The target was the large ribosomal subunit protein bL9 from Hydrogenobaculum sp. Its site combined a hydrophobic patch of strands and loops with the side of a long, lysine-rich helix.

Target sequence: MKVILLEELEGRGSFGDIITVKDGFANNYLIPRKLALPATEGNIKHIQSILSQKARKLEKIRTQAQELAKKLDGAEITIKKPVGQNGKLFGAITTSDIAKALNEKGFNVDKKQIIISSPIKNLGLYTIKVRLHNDIYASIKVNVEEQK

Starting 68-residue minibinder: DNNMTPSEKYMMLVFAAYLLLYKFRQKGMGEKEIRKEFKRGLRKNKKKLGMDEVSDEAILEIYRVLIS

Modelled complex:
């Protein structure tokens, strides 16, 4: 009978392998000890159904993040801040400042998703990253202008 | 090179994740121990599939989706 291995079985196969073994070995040793599960057509179809549903959910989350990354990539926001006598900002631009500006443009972004590599203490144009998902980022431009 | 597409590799990784959860639940392990051993086991499986780009955060996302 065919079984799916749940453990390494030396000389027989590895975790996740489908192997053929004698029925007595499967029924009296492997399955009762939870070392394998039956690779019946019914069990395989049941597992495939669960995997398809869960994998579609994971794929949908990933695809939505990719579409948002396309919309955000290359976007420009403007943040106006007062400057001191030397032309420097009184404080660095925060992730909260950037998140607020992005949300005002209709992008639902949390400050925890915003990555500032180096402190922004001067006027000018900066590139920062927004993390949308595991391994999915967008680069945006932040234009820091003087508030009059 | 195992002739699988990236999509097929991902489905095999989710299959491995399902089997890990099935195995650990059958052993009557507590949730914190399951999460720890799941992460360890899926790291091994992603390596076997040549999916080193899959982060720990991605692994934990798979975990959260499978337990939901």
């Amino acid at each position: 009978m065919k079984v799916i291995l749940l453990e390494e079985l030396e000389g027989r196969g590895s975790f996740g392998d489908i192997i053929t073994v004698k029925d007595g070995f499967a029924n009296n040793y492997l399955i009762p000890r939870k070392l394998a599960l039956p690779a019946t057509e019914g069990n395989i179809k049941h597992i495939q159904s669960i995997l398809s549903q869960k994998a579609r959910k994971l794929e949908k989350i990933r695809t939505q993040a990719q579409e948002l990354a396309k919309k955000l990539d290359g976007a420009e926001i403007t943040i106006k801040k007062p400057v001191g006598q030397n032309g420097k900002l009184f404080g660095a631009i925060t992730t909260s400042d950037i998140a607020k500006a992005l949300n005002e443009k209709g992008f639902n972004v949390d400050k925890k998703q915003i990555i500032i590599s180096s402190p922004i203490k001067n006027l000018g144009l900066y590139t920062i990253k927004v993390r949308l998902h595991n391994d999915i980022y967008a680069s945006i431009k932040v234009n820091v202008e003087e508030q009059k | 090179d195992n002739n699988m597409t990236p999509s097929e590799k991902y489905m095999m990784l989710v299959f491995a994740a399902y089997l890990l959860l099935y195995k650990f639940r059958q052993k009557g392990m507590g949730e914190k121990e399951i999460r720890k051993e799941f992460k360890r086991g899926l790291r091994k499986n992603k390596k076997k599939l040549g999916m080193d780009e899959v982060s720990d955060e991605a692994i934990l996302e798979i975990y959260r989706v499978l337990i939901s």

The binder's first helix lay across the patch and onto the target helix, its second touched target Phe15, and its third reached from target Lys54 to Asn134. All structures and binding effects described here came from computational prediction, with none measured in a laboratory. Each mutant was made from the incumbent, the best binder up to that point.

## Mutant 1: positions 19 and 58

The binder received phenylalanine in place of Leu19, which nestled against target Ile4, Leu6 and Phe15, and serine in place of Ala58, which touched target Asn134. Against the incumbent, predicted binding was far worse. No reliable complex emerged; the ring may have been too bulky for the patch.

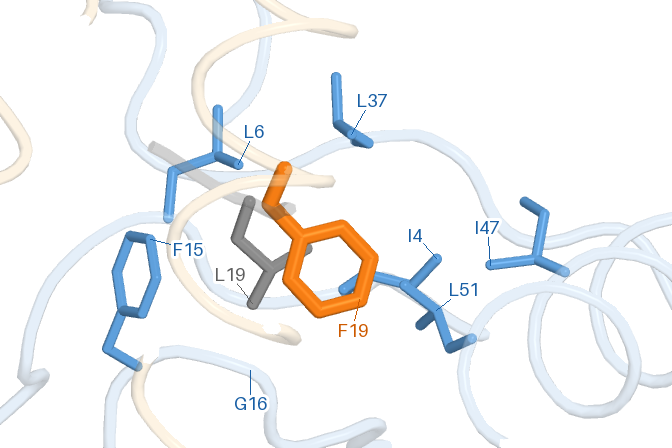
Phenylalanine (orange) in place of Leu19 (gray), with target residues including Ile4, Leu6 and Phe15 in blue. Only one of the repeated predictions is pictured each time, with dashes for its possible hydrogen bonds; some don't hold up in repeat predictions, and the text doesn't count them.

## Mutant 2: positions 57 and 61

Tyrosine went in place of Glu57, a salt-bridge partner of target Arg131, and serine in place of Glu61, which met target Leu58 and hydrogen-bonded to His133. The modelled binder performed like the incumbent, which stayed. Both new residues only grazed the target, but a new hydrogen bond between binder Ser55 and target Asn134 may have compensated.

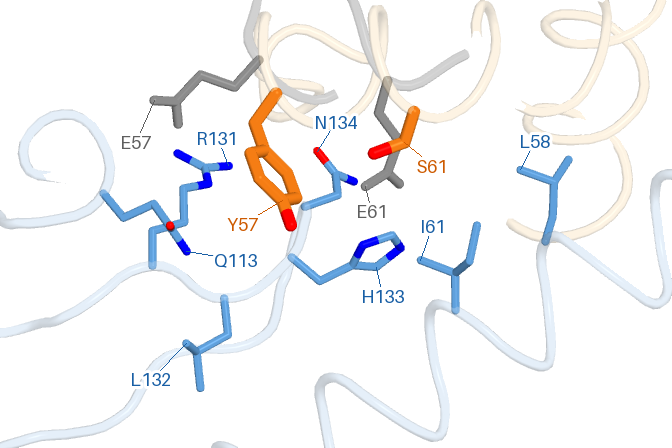
Tyrosine and serine in place of Glu57 and Glu61, near target Leu58, Arg131 and His133.

## Mutant 3: position 45

Methionine went in place of Asn45, which rested on target Phe15. The change compromised predicted affinity. With no dependable placement of the binder, it was unclear why a greasier neighbor for that ring did not help.

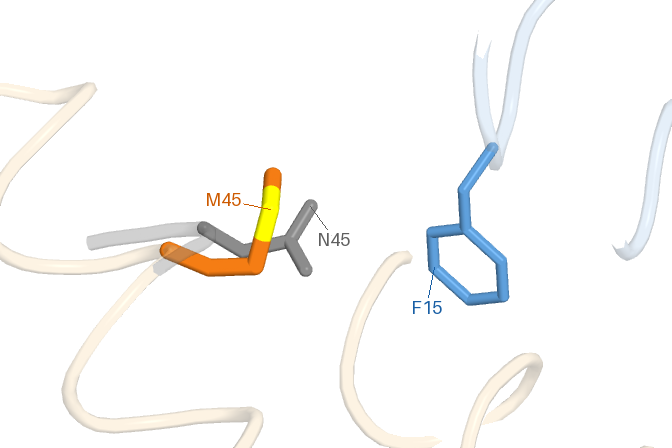
Methionine in place of Asn45, beside target Phe15.

## Mutant 4: position 58

Serine in place of Ala58, next to target Asn134, was tried alone. It amounted to a neutral change for computed binding and was not kept. The hydroxyl hydrogen-bonded to target Asp135, perhaps merely replacing a bond to water. This pointed to the phenylalanine as the liability in mutant 1.

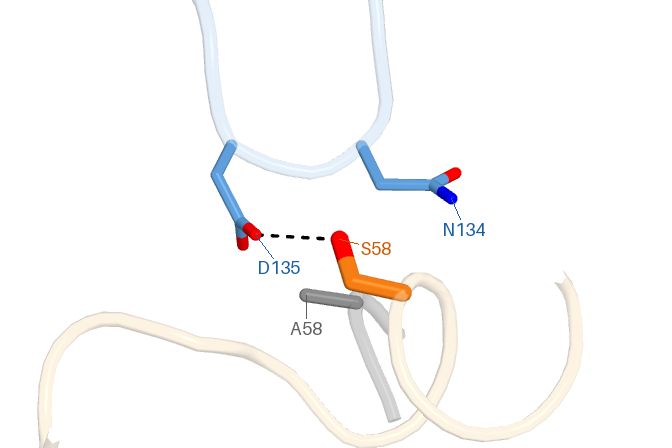
Serine in place of Ala58, with target Asn134 and Asp135.

## Mutant 5: position 61

This mutant carried phenylalanine in place of Glu61, which lay against target Leu58 and His133. According to the model, this likely diminished binding. The ring kept both neighbors but lost the hydrogen bond to the histidine. Since serine had lost it too in mutant 2 without a net penalty, bulk may have contributed.

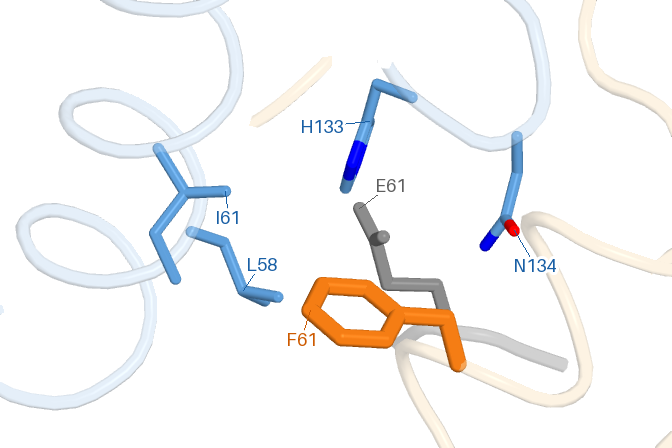
Phenylalanine in place of Glu61, near target Leu58 and His133.

## Mutant 6: position 22

Tryptophan went in place of Tyr22, which covered target Leu6 and Leu37. The computed verdict was far worse. The binder found no convincing position, possibly because the larger ring did not fit against the leucines.

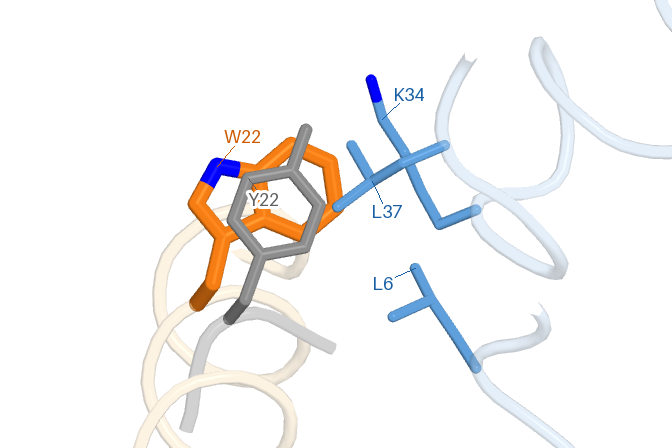
Tryptophan in place of Tyr22, with target Leu6, Lys34 and Leu37.

## Mutant 7: positions 2 and 10

Glutamate went in place of Asn2, a loop residue without lasting target contact, and leucine in place of Tyr10, which leaned on target Leu58. Relative to the incumbent, the prediction was much poorer. Docking was uncertain; losing the aromatic contact was a plausible cause, but neither change was tested alone.

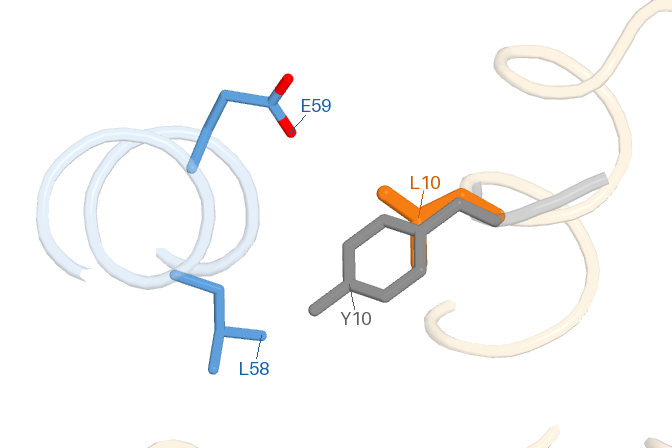
Leucine in place of Tyr10, overlaid on the incumbent's pose, near target Leu58 and Glu59.

## Mutant 8: positions 27 and 68

The changes were phenylalanine in place of Lys27, which paired with target Glu7, and glutamate in place of Ser68, which brushed target Lys54 and Lys57. The binder was predicted to match the incumbent and was set aside. Its Phe27 settled on target Lys34 and its Glu68 paired with target Lys57, so one salt bridge may have offset the loss of another.

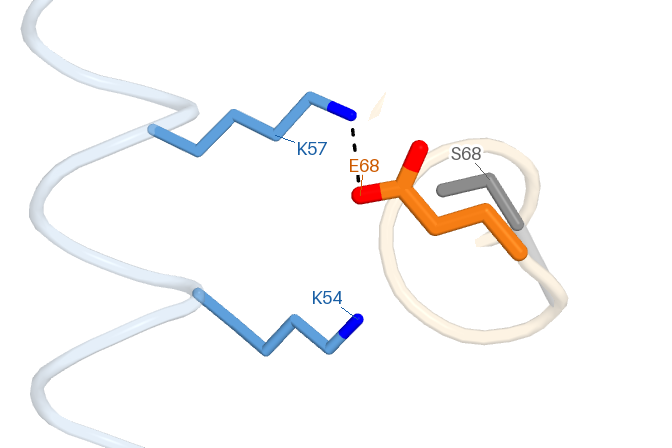
Glutamate in place of Ser68, with target Lys54 and Lys57.

## Mutant 9: position 22

Lysine went in place of Tyr22, the ring over target Leu6 and Leu37. The change severely compromised expected affinity. No trustworthy pose remained, and a charged amine probably suited those hydrophobic neighbors poorly.

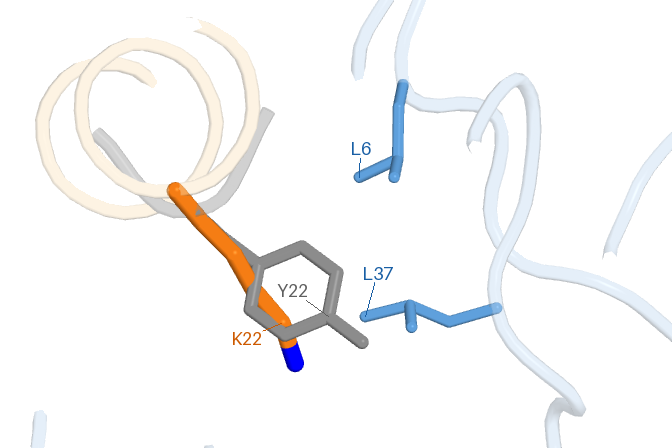
Lysine in place of Tyr22, beside target Leu6 and Leu37.

## Mutant 10: position 62

The third helix took leucine in place of Ile62, a neighbor of target Leu58. This counted as a downgrade to modelled binding. The complex was unresolved, but because the two side chains are isomers, shape presumably mattered more than hydrophobicity.

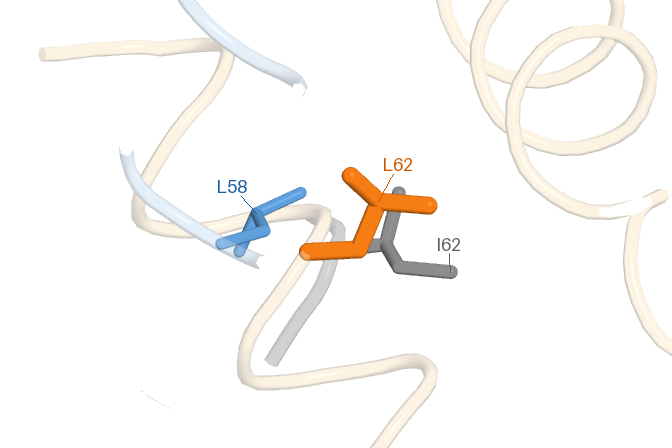
Leucine in place of Ile62, next to target Leu58.

## Mutant 11: positions 18 and 66

Phenylalanine went in place of Tyr18, which contacted target Ile47, Ile50 and Leu51, and glutamate in place of Leu66, which lay along target Lys54. The model suggested greatly diminished binding. It gave no reliable arrangement, and either the missing hydroxyl or the new charge could have been responsible.

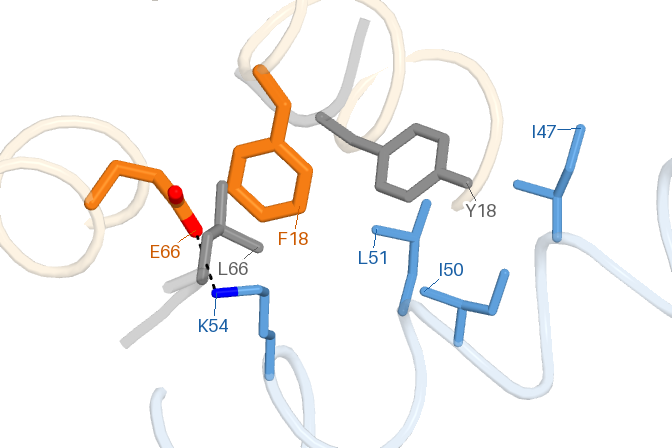
Phenylalanine and glutamate in place of Tyr18 and Leu66, with target Ile47, Ile50, Leu51 and Lys54.

## Mutant 12: position 48

The second helix took threonine in place of Lys48, which scarcely reached target Ser14. The computed call was far worse. The pose became uncertain, which so faint a contact did not explain; threonine's low helix propensity was one possibility.

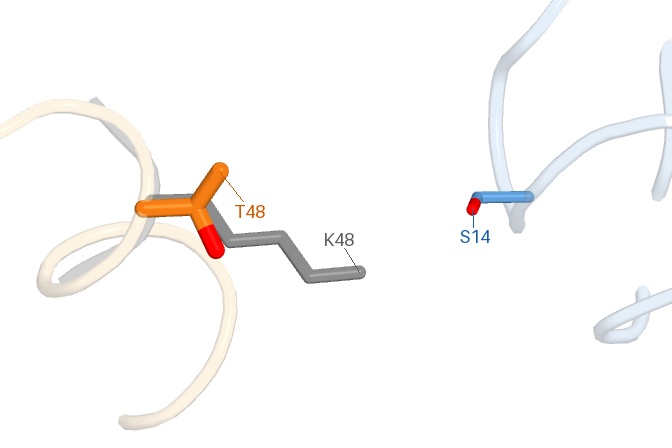
Threonine in place of Lys48, overlaid on the incumbent's pose, near target Ser14.

## Mutant 13: position 23

Tryptophan went in place of Lys23, which lay on target Leu6, hydrogen-bonded to its backbone and paired with target Glu7. Compared with the incumbent, predicted binding fell sharply. No credible complex formed, perhaps because a rigid, neutral ring could not reproduce those polar links.

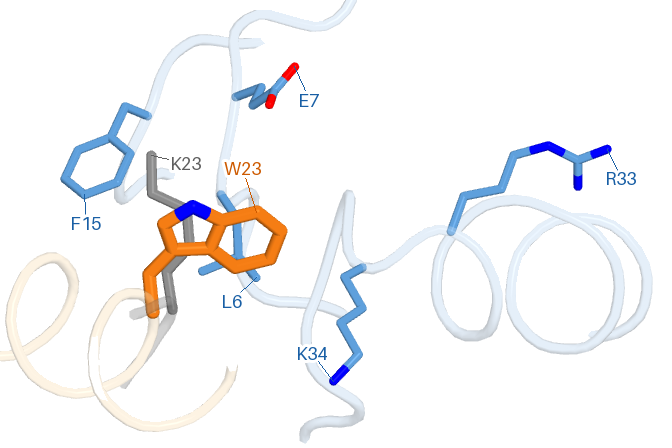
Tryptophan in place of Lys23, near target Leu6, Glu7 and Phe15.

## Mutant 14: positions 65 and 66

Phenylalanine went in place of Val65, seated among target Lys54, Lys57 and Leu58, and aspartate in place of Leu66, also on target Lys54. The modelled binder badly underperformed the incumbent. Its placement was doubtful; crowding at 65 and lost nonpolar contact at 66 were both candidate causes.

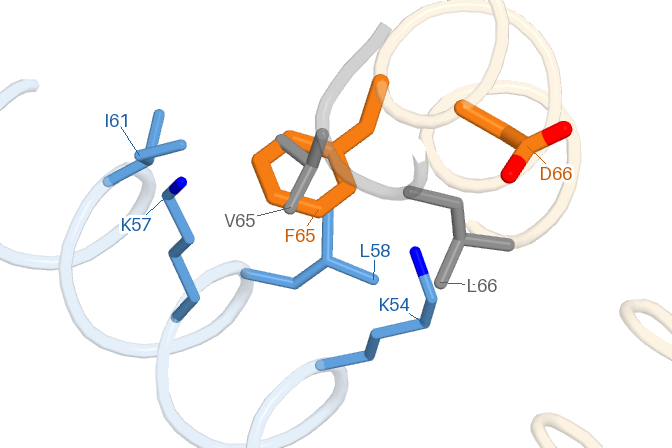
Phenylalanine and aspartate in place of Val65 and Leu66, near target Lys54, Lys57 and Leu58.

## Mutant 15: positions 19 and 65

This mutant had isoleucine in place of Leu19, on the hydrophobic patch, and threonine in place of Val65, against the target helix. The pair cut predicted affinity steeply and left no dependable pose. Sizes hardly changed, suggesting sensitivity to branching at 19, polarity at 65, or both.

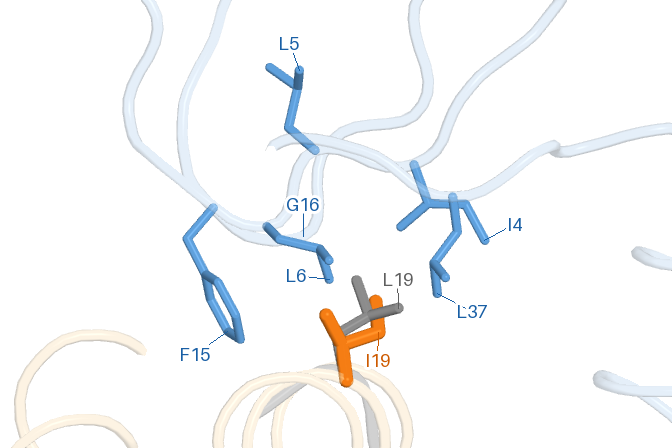
Isoleucine in place of Leu19, near target Ile4, Leu6 and Phe15.

## Mutant 16: positions 19 and 22

Alanine went in place of Leu19 and phenylalanine in place of Tyr22, two residues that shared target Leu6. Together they were a major downgrade to computed binding. The binder could not be placed reliably. Alanine may have left the patch underfilled, though the lost hydroxyl could also have mattered.

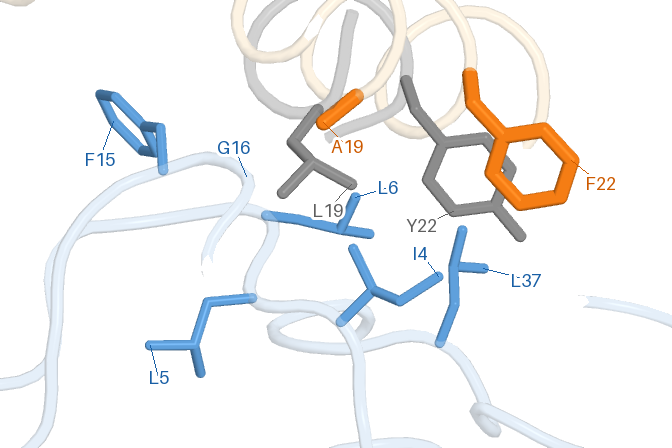
Alanine and phenylalanine in place of Leu19 and Tyr22, near target Ile4, Leu6, Phe15 and Leu37.

## Mutant 17: position 68

The incumbent, still the starting design, received only glutamate in place of Ser68, at the fringe of target Lys54 and Lys57. By the model's account, this likely enhanced binding, and the mutant became the incumbent. The longer, acidic side chain formed a salt bridge with target Lys57. In mutant 8, the change at 27 had apparently cancelled this benefit.

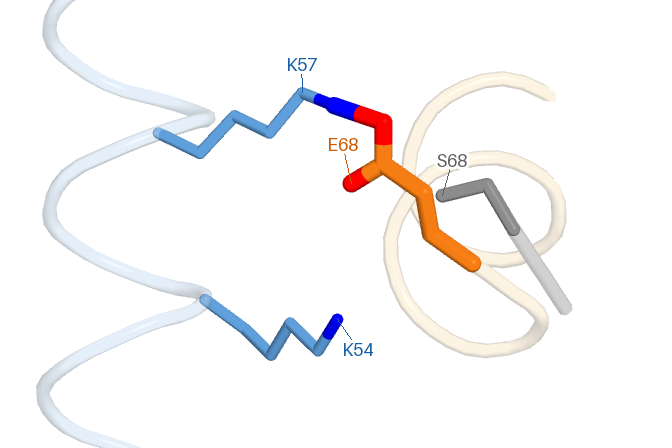
Glutamate in place of Ser68, beside target Lys54 and Lys57.

## Mutant 18: positions 1 and 27

Serine went in place of Asp1, which had no persistent target contact, and arginine in place of Lys27, the partner of target Glu7. The predicted verdict was better, and both were carried forward. Binder Ser1 stayed free while Arg27 kept the salt bridge. Arginine's broad charged group may have engaged the carboxylate better, but its contribution was not isolated.

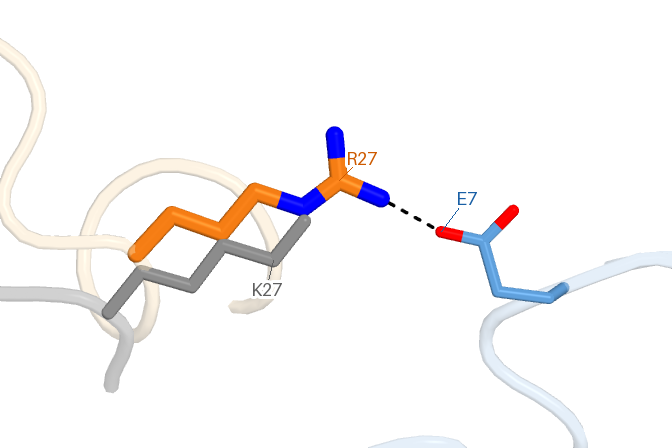
Arginine in place of Lys27, with target Glu7.

## Mutant 19: position 66

Methionine went in place of Leu66, which rested on target Lys54. Against the incumbent, computed binding was better, and the change was kept. Methionine held the same contact, while binder Phe15 gained one with target Ile4. The flexible side chain may have let the binder settle more snugly.

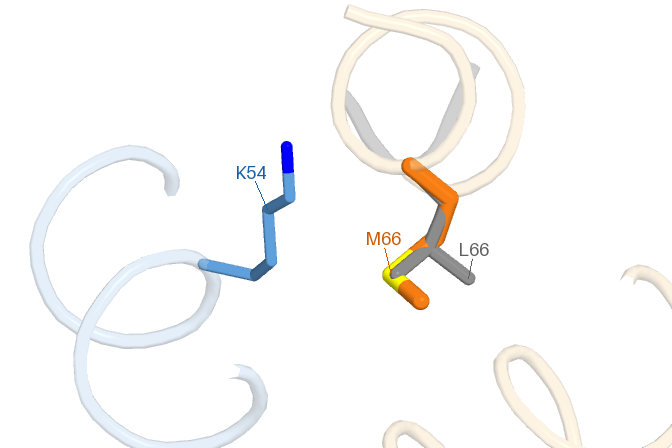
Methionine in place of Leu66, beside target Lys54.

## The resulting design and the target's preferences

Mutant 19 was the best overall, with predicted binding far better than the start. It carried Ser1, Arg27, Met66 and Glu68.

Final sequence: SNNMTPSEKYMMLVFAAYLLLYKFRQRGMGEKEIRKEFKRGLRKNKKKLGMDEVSDEAILEIYRVMIE

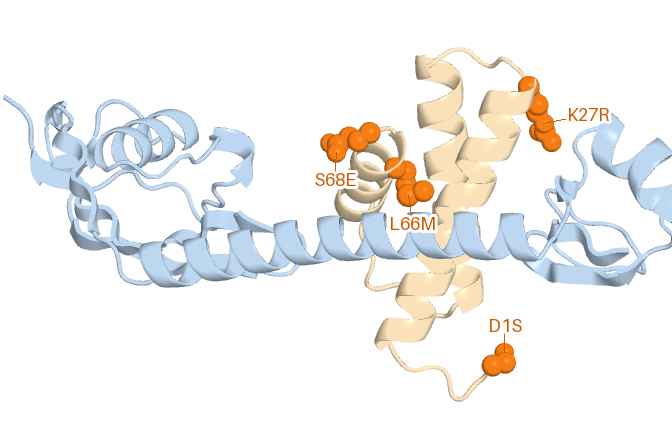
The final complex, with the target pale blue, the binder pale orange and side chains that differ from the start as orange spheres.

The predictions favored a closely fitted hydrophobic face on the binder's first helix. Binder Phe15, Leu19, Leu20 and Tyr22 covered the patch, while Tyr10, Met11 and Tyr18 met the target helix. The binder's third helix added Ile62, Val65 and a flexible, nonpolar methionine at 66.

Around that core, the predictions favored complementary charges: lysine at 23 and arginine at 27 facing target Glu7, and glutamate at 68 facing target Lys57. The edge near target Asn134 tolerated some changes but offered no gain.

The single changes to avoid were tryptophan or lysine at 22, tryptophan at 23, methionine at 45, threonine at 48, phenylalanine at 61 and leucine at 62. Replacing binder Tyr10, Tyr18, Leu19 or Val65, or putting an acid at 66, was also disfavored, although that evidence came only from paired changes.